The target was a bacterial protein containing a DUF2383 domain, and the sequence used may represent just one domain of it. The site was a largely helical surface mixing aromatic and aliphatic side chains with acidic ones.

Target sequence: MNKNHDASDGIDDALIAEATAQLNQEIKVLDTWLAELAHAATSDEESMAAYQSYTDMRASRCEMLSSLANQIKGDGQSA

The binder was a 125-residue nanobody, numbered sequentially along its chain rather than by an antibody scheme.

Starting design: QVQLVESGGGLVQAGGSLRLACIASGRTLSRYRFAWFRQAPGKEREFVAAISGKGDLTYYGESVKGRFTISRDNAKNTVYLQMNRLKPEDTAVYFCAAIFGDFSLSVREELYPFWGQGTQVTVSS

The predicted pose of the binder on its target:
Amino acid sequence: MNKNHDASDGIDDALIAEATAQLNQEIKVLDTWLAELAHAATSDEESMAAYQSYTDMRASRCEMLSSLANQIKGDGQSA
Amino acid sequence: QVQLVESGGGLVQAGGSLRLACIASGRTLSRYRFAWFRQAPGKEREFVAAISGKGDLTYYGESVKGRFTISRDNAKNTVYLQMNRLKPEDTAVYFCAAIFGDFSLSVREELYPFWGQGTQVTVSS
């Protein structure tokens, strides 16, 4: 009886795990780019705009990770 | 800060060629890496090609490899996509995109913060 539930959740869990890995990879790339911009010792308008843009992109990925983590936990009433 | 405008799109017969241009406004074009993406009607946007700031490193999508060439002319603030042996399946809106910084190239559209409006390419059989 529980086997059908586990098989369905297993497929969804695999897709969520793949998305989580991809988001973590993107965050690592963005952190590298942000660190390089910070160390370049430039304050020109282009560098500052890029820094803000990459910061926003990183925040969006962190938000997506939080959303995926909530789906895996199945927050709420199952307990 | 960087503004991108694509041009050179149009109607061409299968087997033909087109050269797209992406004109970038900015003082230090070599500080940006560029890519072309395309979107056919009803399909998701697809990576086409990318080029480093110096122009010494390029990547191509498998469906265009050997037929398309990305290049840049920093004196003209322009990135080009030479498209040869065009097929009907190359029909799409082509977008230029940019990443500021001297970093590794990316084929993922989600990492490109700057985009042009696109130019239509239509390949008739």

All structures and binding outcomes here were computational estimates, and none was measured. Each mutant was built on the best design so far, called the reference, and compared with it.

## Mutant 1: F100T

F100T put a small polar residue in CDR3. The starting design had no reliable pose, so F100 had no known partners. The edit was computed to be unfavorable, and the pose stayed uncertain, leaving no contacts to explain why.

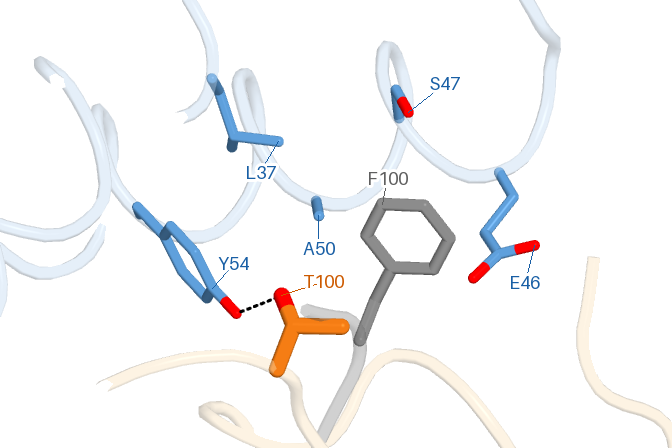
F100T near target L37, E46 and Y54, with the old side chain gray, the new one orange and target residues blue. Each close-up shows one of several predicted models, with close polar atoms joined by dashes; the text goes by what most predictions agree on, which may be fewer bonds.

## Mutant 2: F100R

F100R swapped the same ring for a long, positive side chain. This was a poorer predicted binder, also without a dependable pose. Together, the two substitutions hinted that the position preferred something hydrophobic.

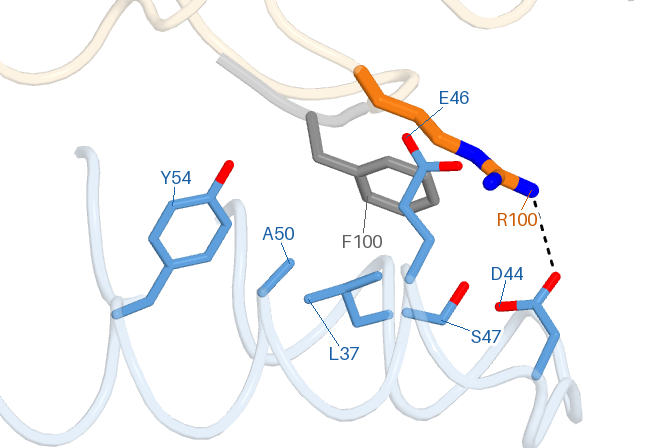
F100R near target L37, D44, E46 and Y54.

## Mutant 3: Y32Q

In CDR1, Y32Q replaced a tyrosine, whose contacts were likewise unknown, with a flexible amide. The change was computed to be unfavorable. No trustworthy pose emerged to suggest a cause.

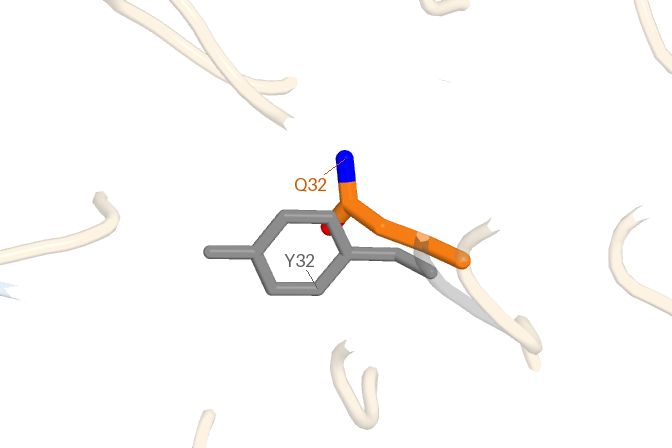
Y32Q, with the old binder overlaid on the new pose and no target residue close enough to draw.

## Mutant 4: Y32D

Y32D tried a short acid in place of that tyrosine. The result was a poorer predicted binder whose placement remained unresolved. Neither polar replacement had matched the aromatic residue.

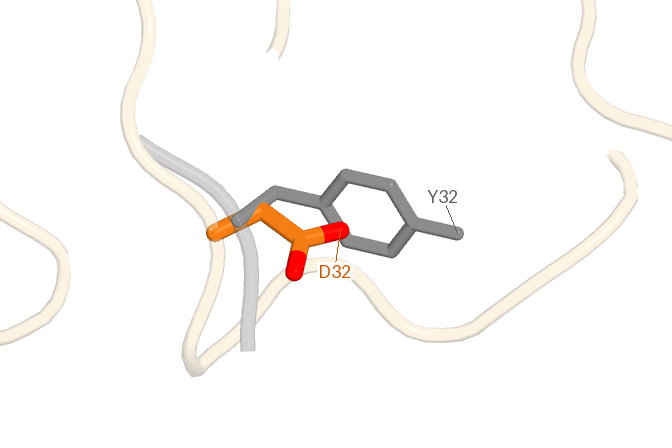
Y32D, with the old binder overlaid on the new pose and no target residue near enough to show.

## Mutant 5: R108L

R108L exchanged a CDR3 arginine with no established contacts for leucine. The edit was computed to be favorable and became part of the reference. The nanobody now had a credible pose, with L108 resting against target Q25 and E26. Although polar at their tips, both have hydrocarbon stems, which a compact leucine may have covered better than arginine.

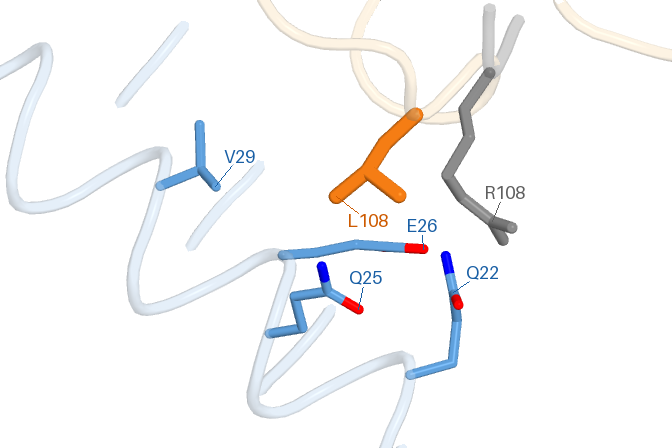
R108L beside target Q22, Q25, E26 and V29.

## Mutant 6: R33Y

Binder R33, in CDR1, lay against target W33 and hydrogen-bonded to target Y54. R33Y made a poorer predicted binder, and the pose became uncertain again. A rigid ring probably could not reproduce arginine's flexible reach and polar tip.

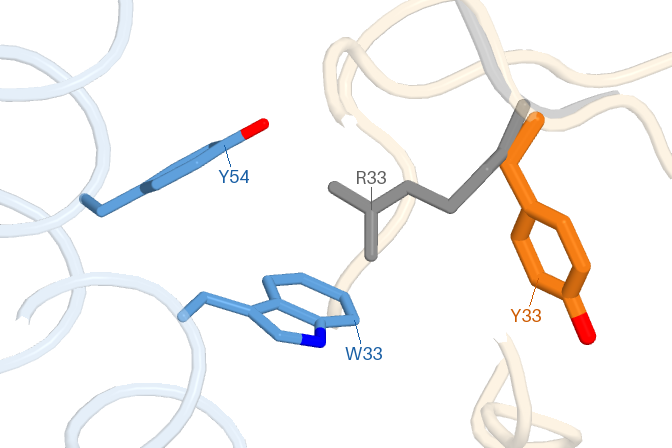
R33Y beside target W33 and Y54.

## Mutant 7: S106T

S106T added a methyl group to a CDR3 serine that touched target W33. This was a better predicted binder and took over as the reference. T106 still met W33, so the contacts offered little explanation, though branching may have improved the fit or steadied the loop.

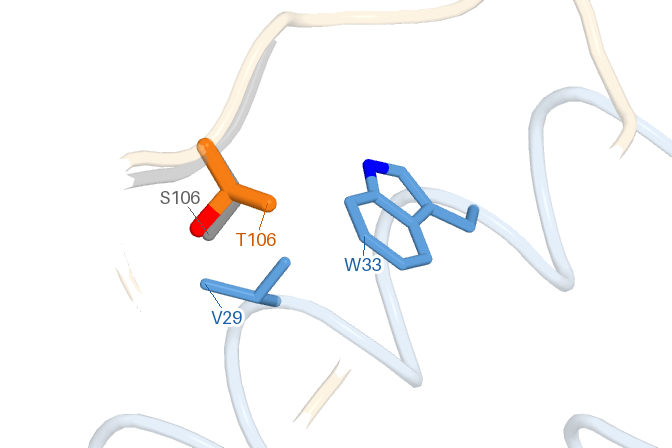
S106T next to target V29 and W33.

## Mutant 8: Y32V+S104G

Y32V+S104G trimmed two hydrogen-bonding residues. Binder Y32 had bonded to target E46, and S104 in CDR3 to target W33 through both backbone and side chain.

The pair was computed to be strongly unfavorable. V32 found no lasting partner, G104 only grazed W33, and binder L108 and E110 lost their packing on target E26. Missing hydrogen bonds and a looser loop were plausible causes, but neither edit could be blamed alone.

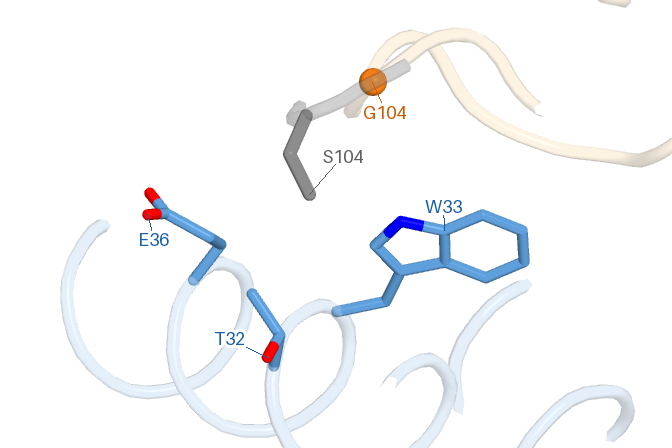
S104G near target T32, W33 and E36.

## Mutant 9: L57I+I99A

L57I+I99A altered a CDR2 leucine with no consistent target contact and shrank a CDR3 isoleucine that packed against target W33 and Y54. The mutant was a better predicted binder, and both edits were carried forward.

I57 made no stable contact either, while A99 kept only W33. Binder F103 also left target Y54, but Y32 gained packing on target E46, F100 on L37, and L111 on M57. The smaller alanine may have let its neighbors settle closer, although the edits were never tested separately.

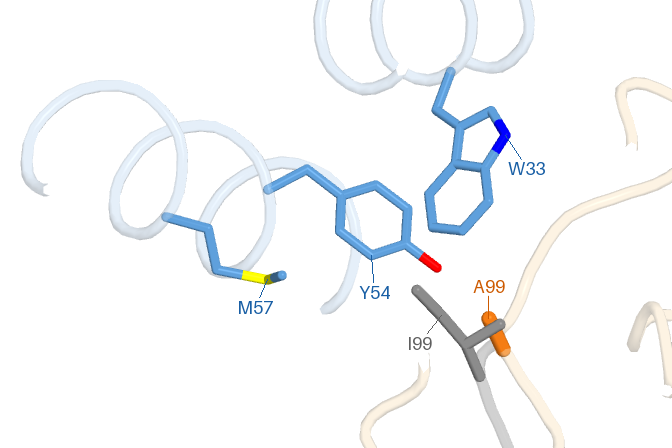
I99A near target W33, Y54 and M57.

## Mutant 10: R33E

R33E reversed the charge of an arginine that now paired with target E36 while still lying against target W33. The reversal was computed to be unfavorable. E33 scarcely reached the tryptophan, and the salt bridge was gone. Like the tyrosine result, this suggested a need for a long, positive side chain.

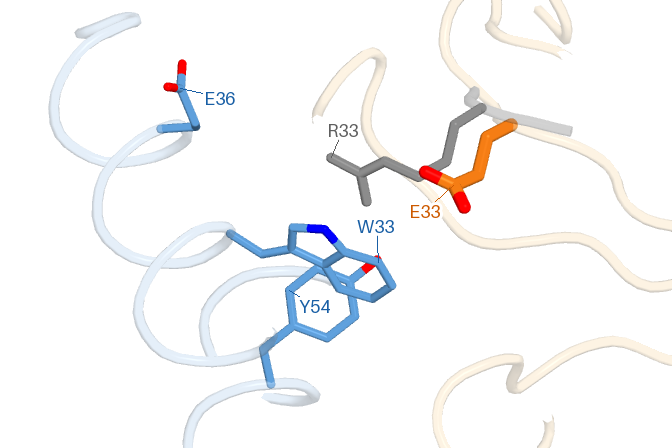
R33E among target W33, E36 and Y54.

## Mutant 11: R33A+D102K

R33A+D102K removed that arginine, with its W33 packing and E36 salt bridge, and reversed the charge of CDR3's D102, whose backbone bonded to target E36. A much poorer predicted binder resulted, with no reliable pose. Losing R33 fitted the earlier pattern, but the lysine's share could not be separated.

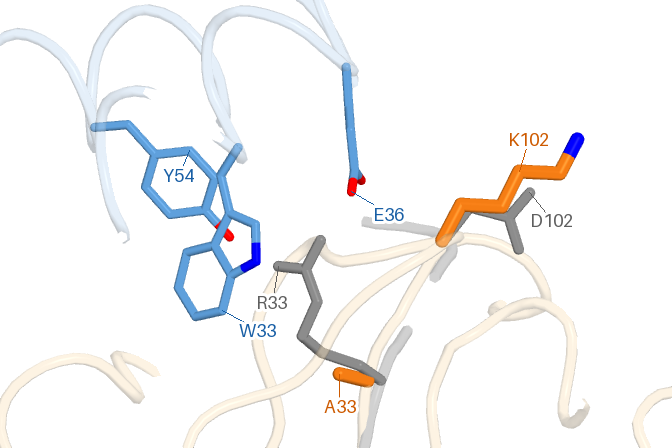
R33A+D102K with target W33, E36 and Y54.

## Mutant 12: T106V

Binder T106 sat against target V29 and W33. T106V kept its shape but traded the hydroxyl for a methyl. The edit was computed to be highly unfavorable, and confidence in the pose was lost. The contacts did not explain this, since T106 had no hydrogen bond to the target. Its hydroxyl may have supported the loop itself.

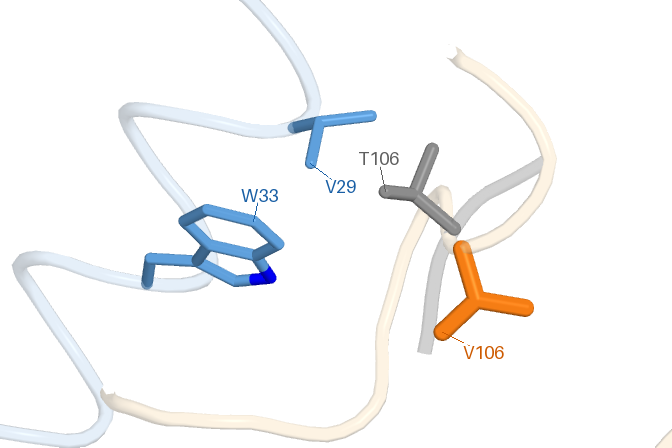
T106V overlaid on the earlier design's pose, beside target V29 and W33.

## Mutant 13: E110S

E110S shortened a CDR3 glutamate that hydrogen-bonded to target Q22 and pressed against the like-charged target E26. This gave a better predicted binder, the new reference.

S110 hydrogen-bonded to E26, so a likely repulsion had become an attraction. Elsewhere, binder S104 gained backbone and side-chain bonds to target E36, while binder R27 lost its packing on target E46.

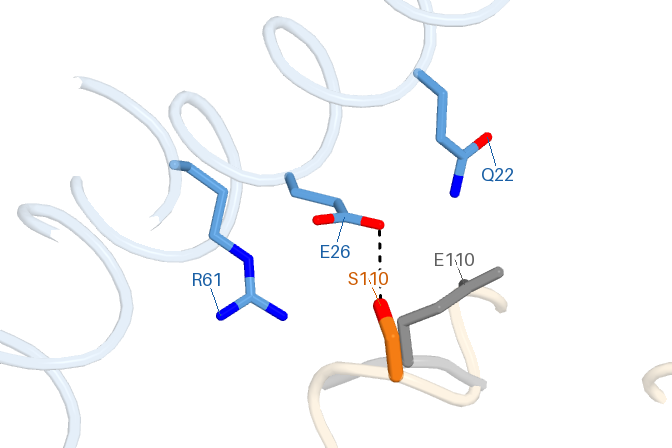
E110S near target Q22, E26 and R61.

## Mutant 14: F100D+S110A

F100D+S110A changed a phenylalanine nestled among target L37, E46, S47 and A50, its backbone bonded to Y54, along with the serine bonded to target E26. The combination was computed to be very unfavorable and left no dependable pose. An acid beside E46 in a partly hydrophobic patch probably fitted badly, as other polar residues had at position 100, but losing the serine hydroxyl could also have mattered.

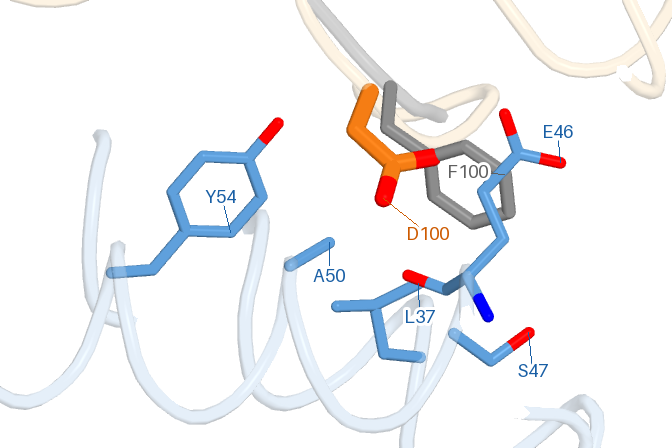
F100D overlaid on the earlier design's pose, among target L37, E46, S47, A50 and Y54.

## Mutant 15: R31H+T106V

Binder R31, in CDR1, formed salt bridges with target D44 and E46 and a hydrogen bond with S47, while T106 touched target V29 and W33. R31H+T106V was a far poorer predicted binder.

The shorter, mostly neutral H31 held no steady contact, though binder R27 now packed and formed a salt bridge with E46. V106 retained both packing partners. Binder S104 lost its side-chain bond to E36 and switched from a backbone to a side-chain bond with W33. Because T106V had already done badly alone, the histidine's cost remained unclear.

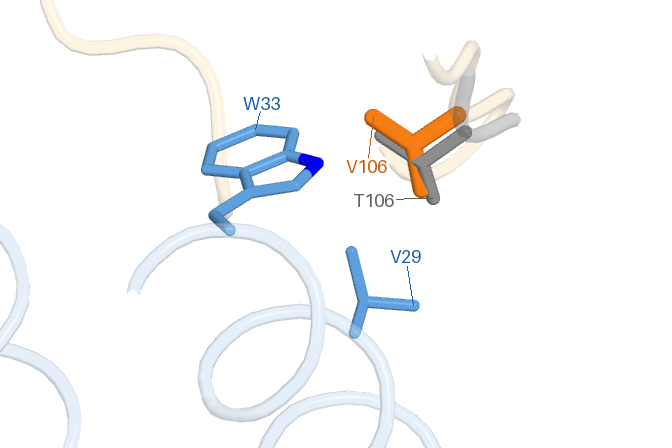
T106V beside target V29 and W33.

## Mutant 16: L111K

L111K introduced a charge at a CDR3 leucine surrounded by target E26, V29, L30, W33 and M57. It was computed to be strongly unfavorable, with no credible pose. Despite the nearby glutamate, this patch was mostly hydrophobic, and burying lysine there was probably costly.

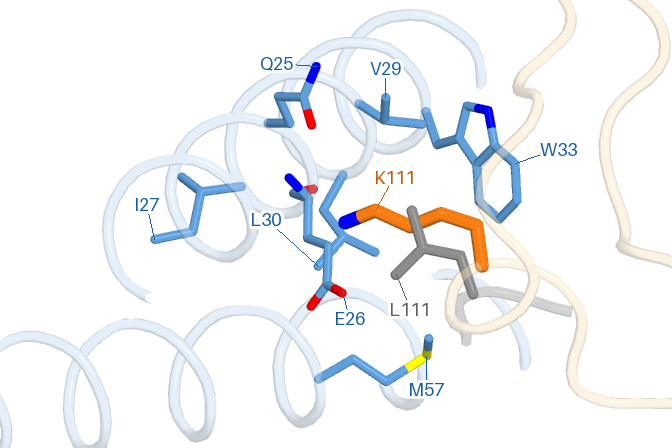
L111K overlaid on the earlier design's pose, near target E26, V29, L30, W33 and M57.

## What the predictions favored

The best design was mutant 13, carrying L57I+I99A+S106T+R108L+E110S. It was a far better predicted binder than the start, with a confidently modelled interface.

Final design: QVQLVESGGGLVQAGGSLRLACIASGRTLSRYRFAWFRQAPGKEREFVAAISGKGDITYYGESVKGRFTISRDNAKNTVYLQMNRLKPEDTAVYFCAAAFGDFSLTVLESLYPFWGQGTQVTVSS

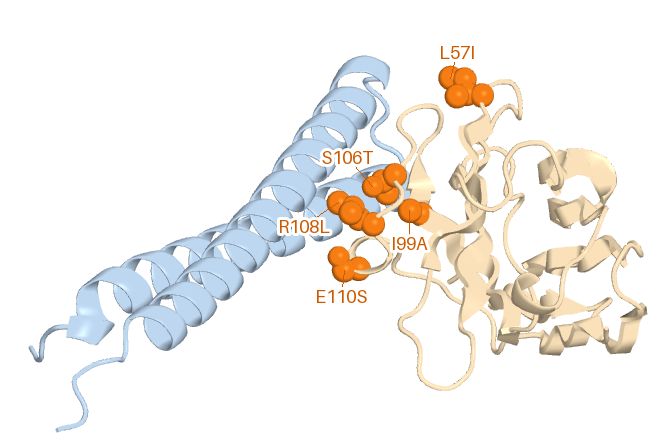
The final complex, with the target pale blue, the binder pale orange and side chains that differ from the start as orange spheres.

The predictions favored hydrophobic CDR3 side chains along the target's helices: F100 by L37 and A50, L108 against Q25 and E26, and L111 on the patch around L30 and M57. Target W33 was the hub, touched by binder R33, A99, T106 and L111. Threonine outdid both serine and valine at 106, while alanine at 99 was supported only alongside L57I.

The target's acids were met by positive charges or hydrogen-bond donors. Binder R31 paired with D44 and E46, Y32 bonded to E46, and S110 to E26. Target E36 engaged R33, the S104 side chain and the backbone of binder residues 102 to 104.

The changes to avoid, by these predictions, were polar or charged residues at 100, lysine at 111, an acid at 110 facing E26, and the loss of arginine at 33, tyrosine at 32 or the hydroxyl at 106.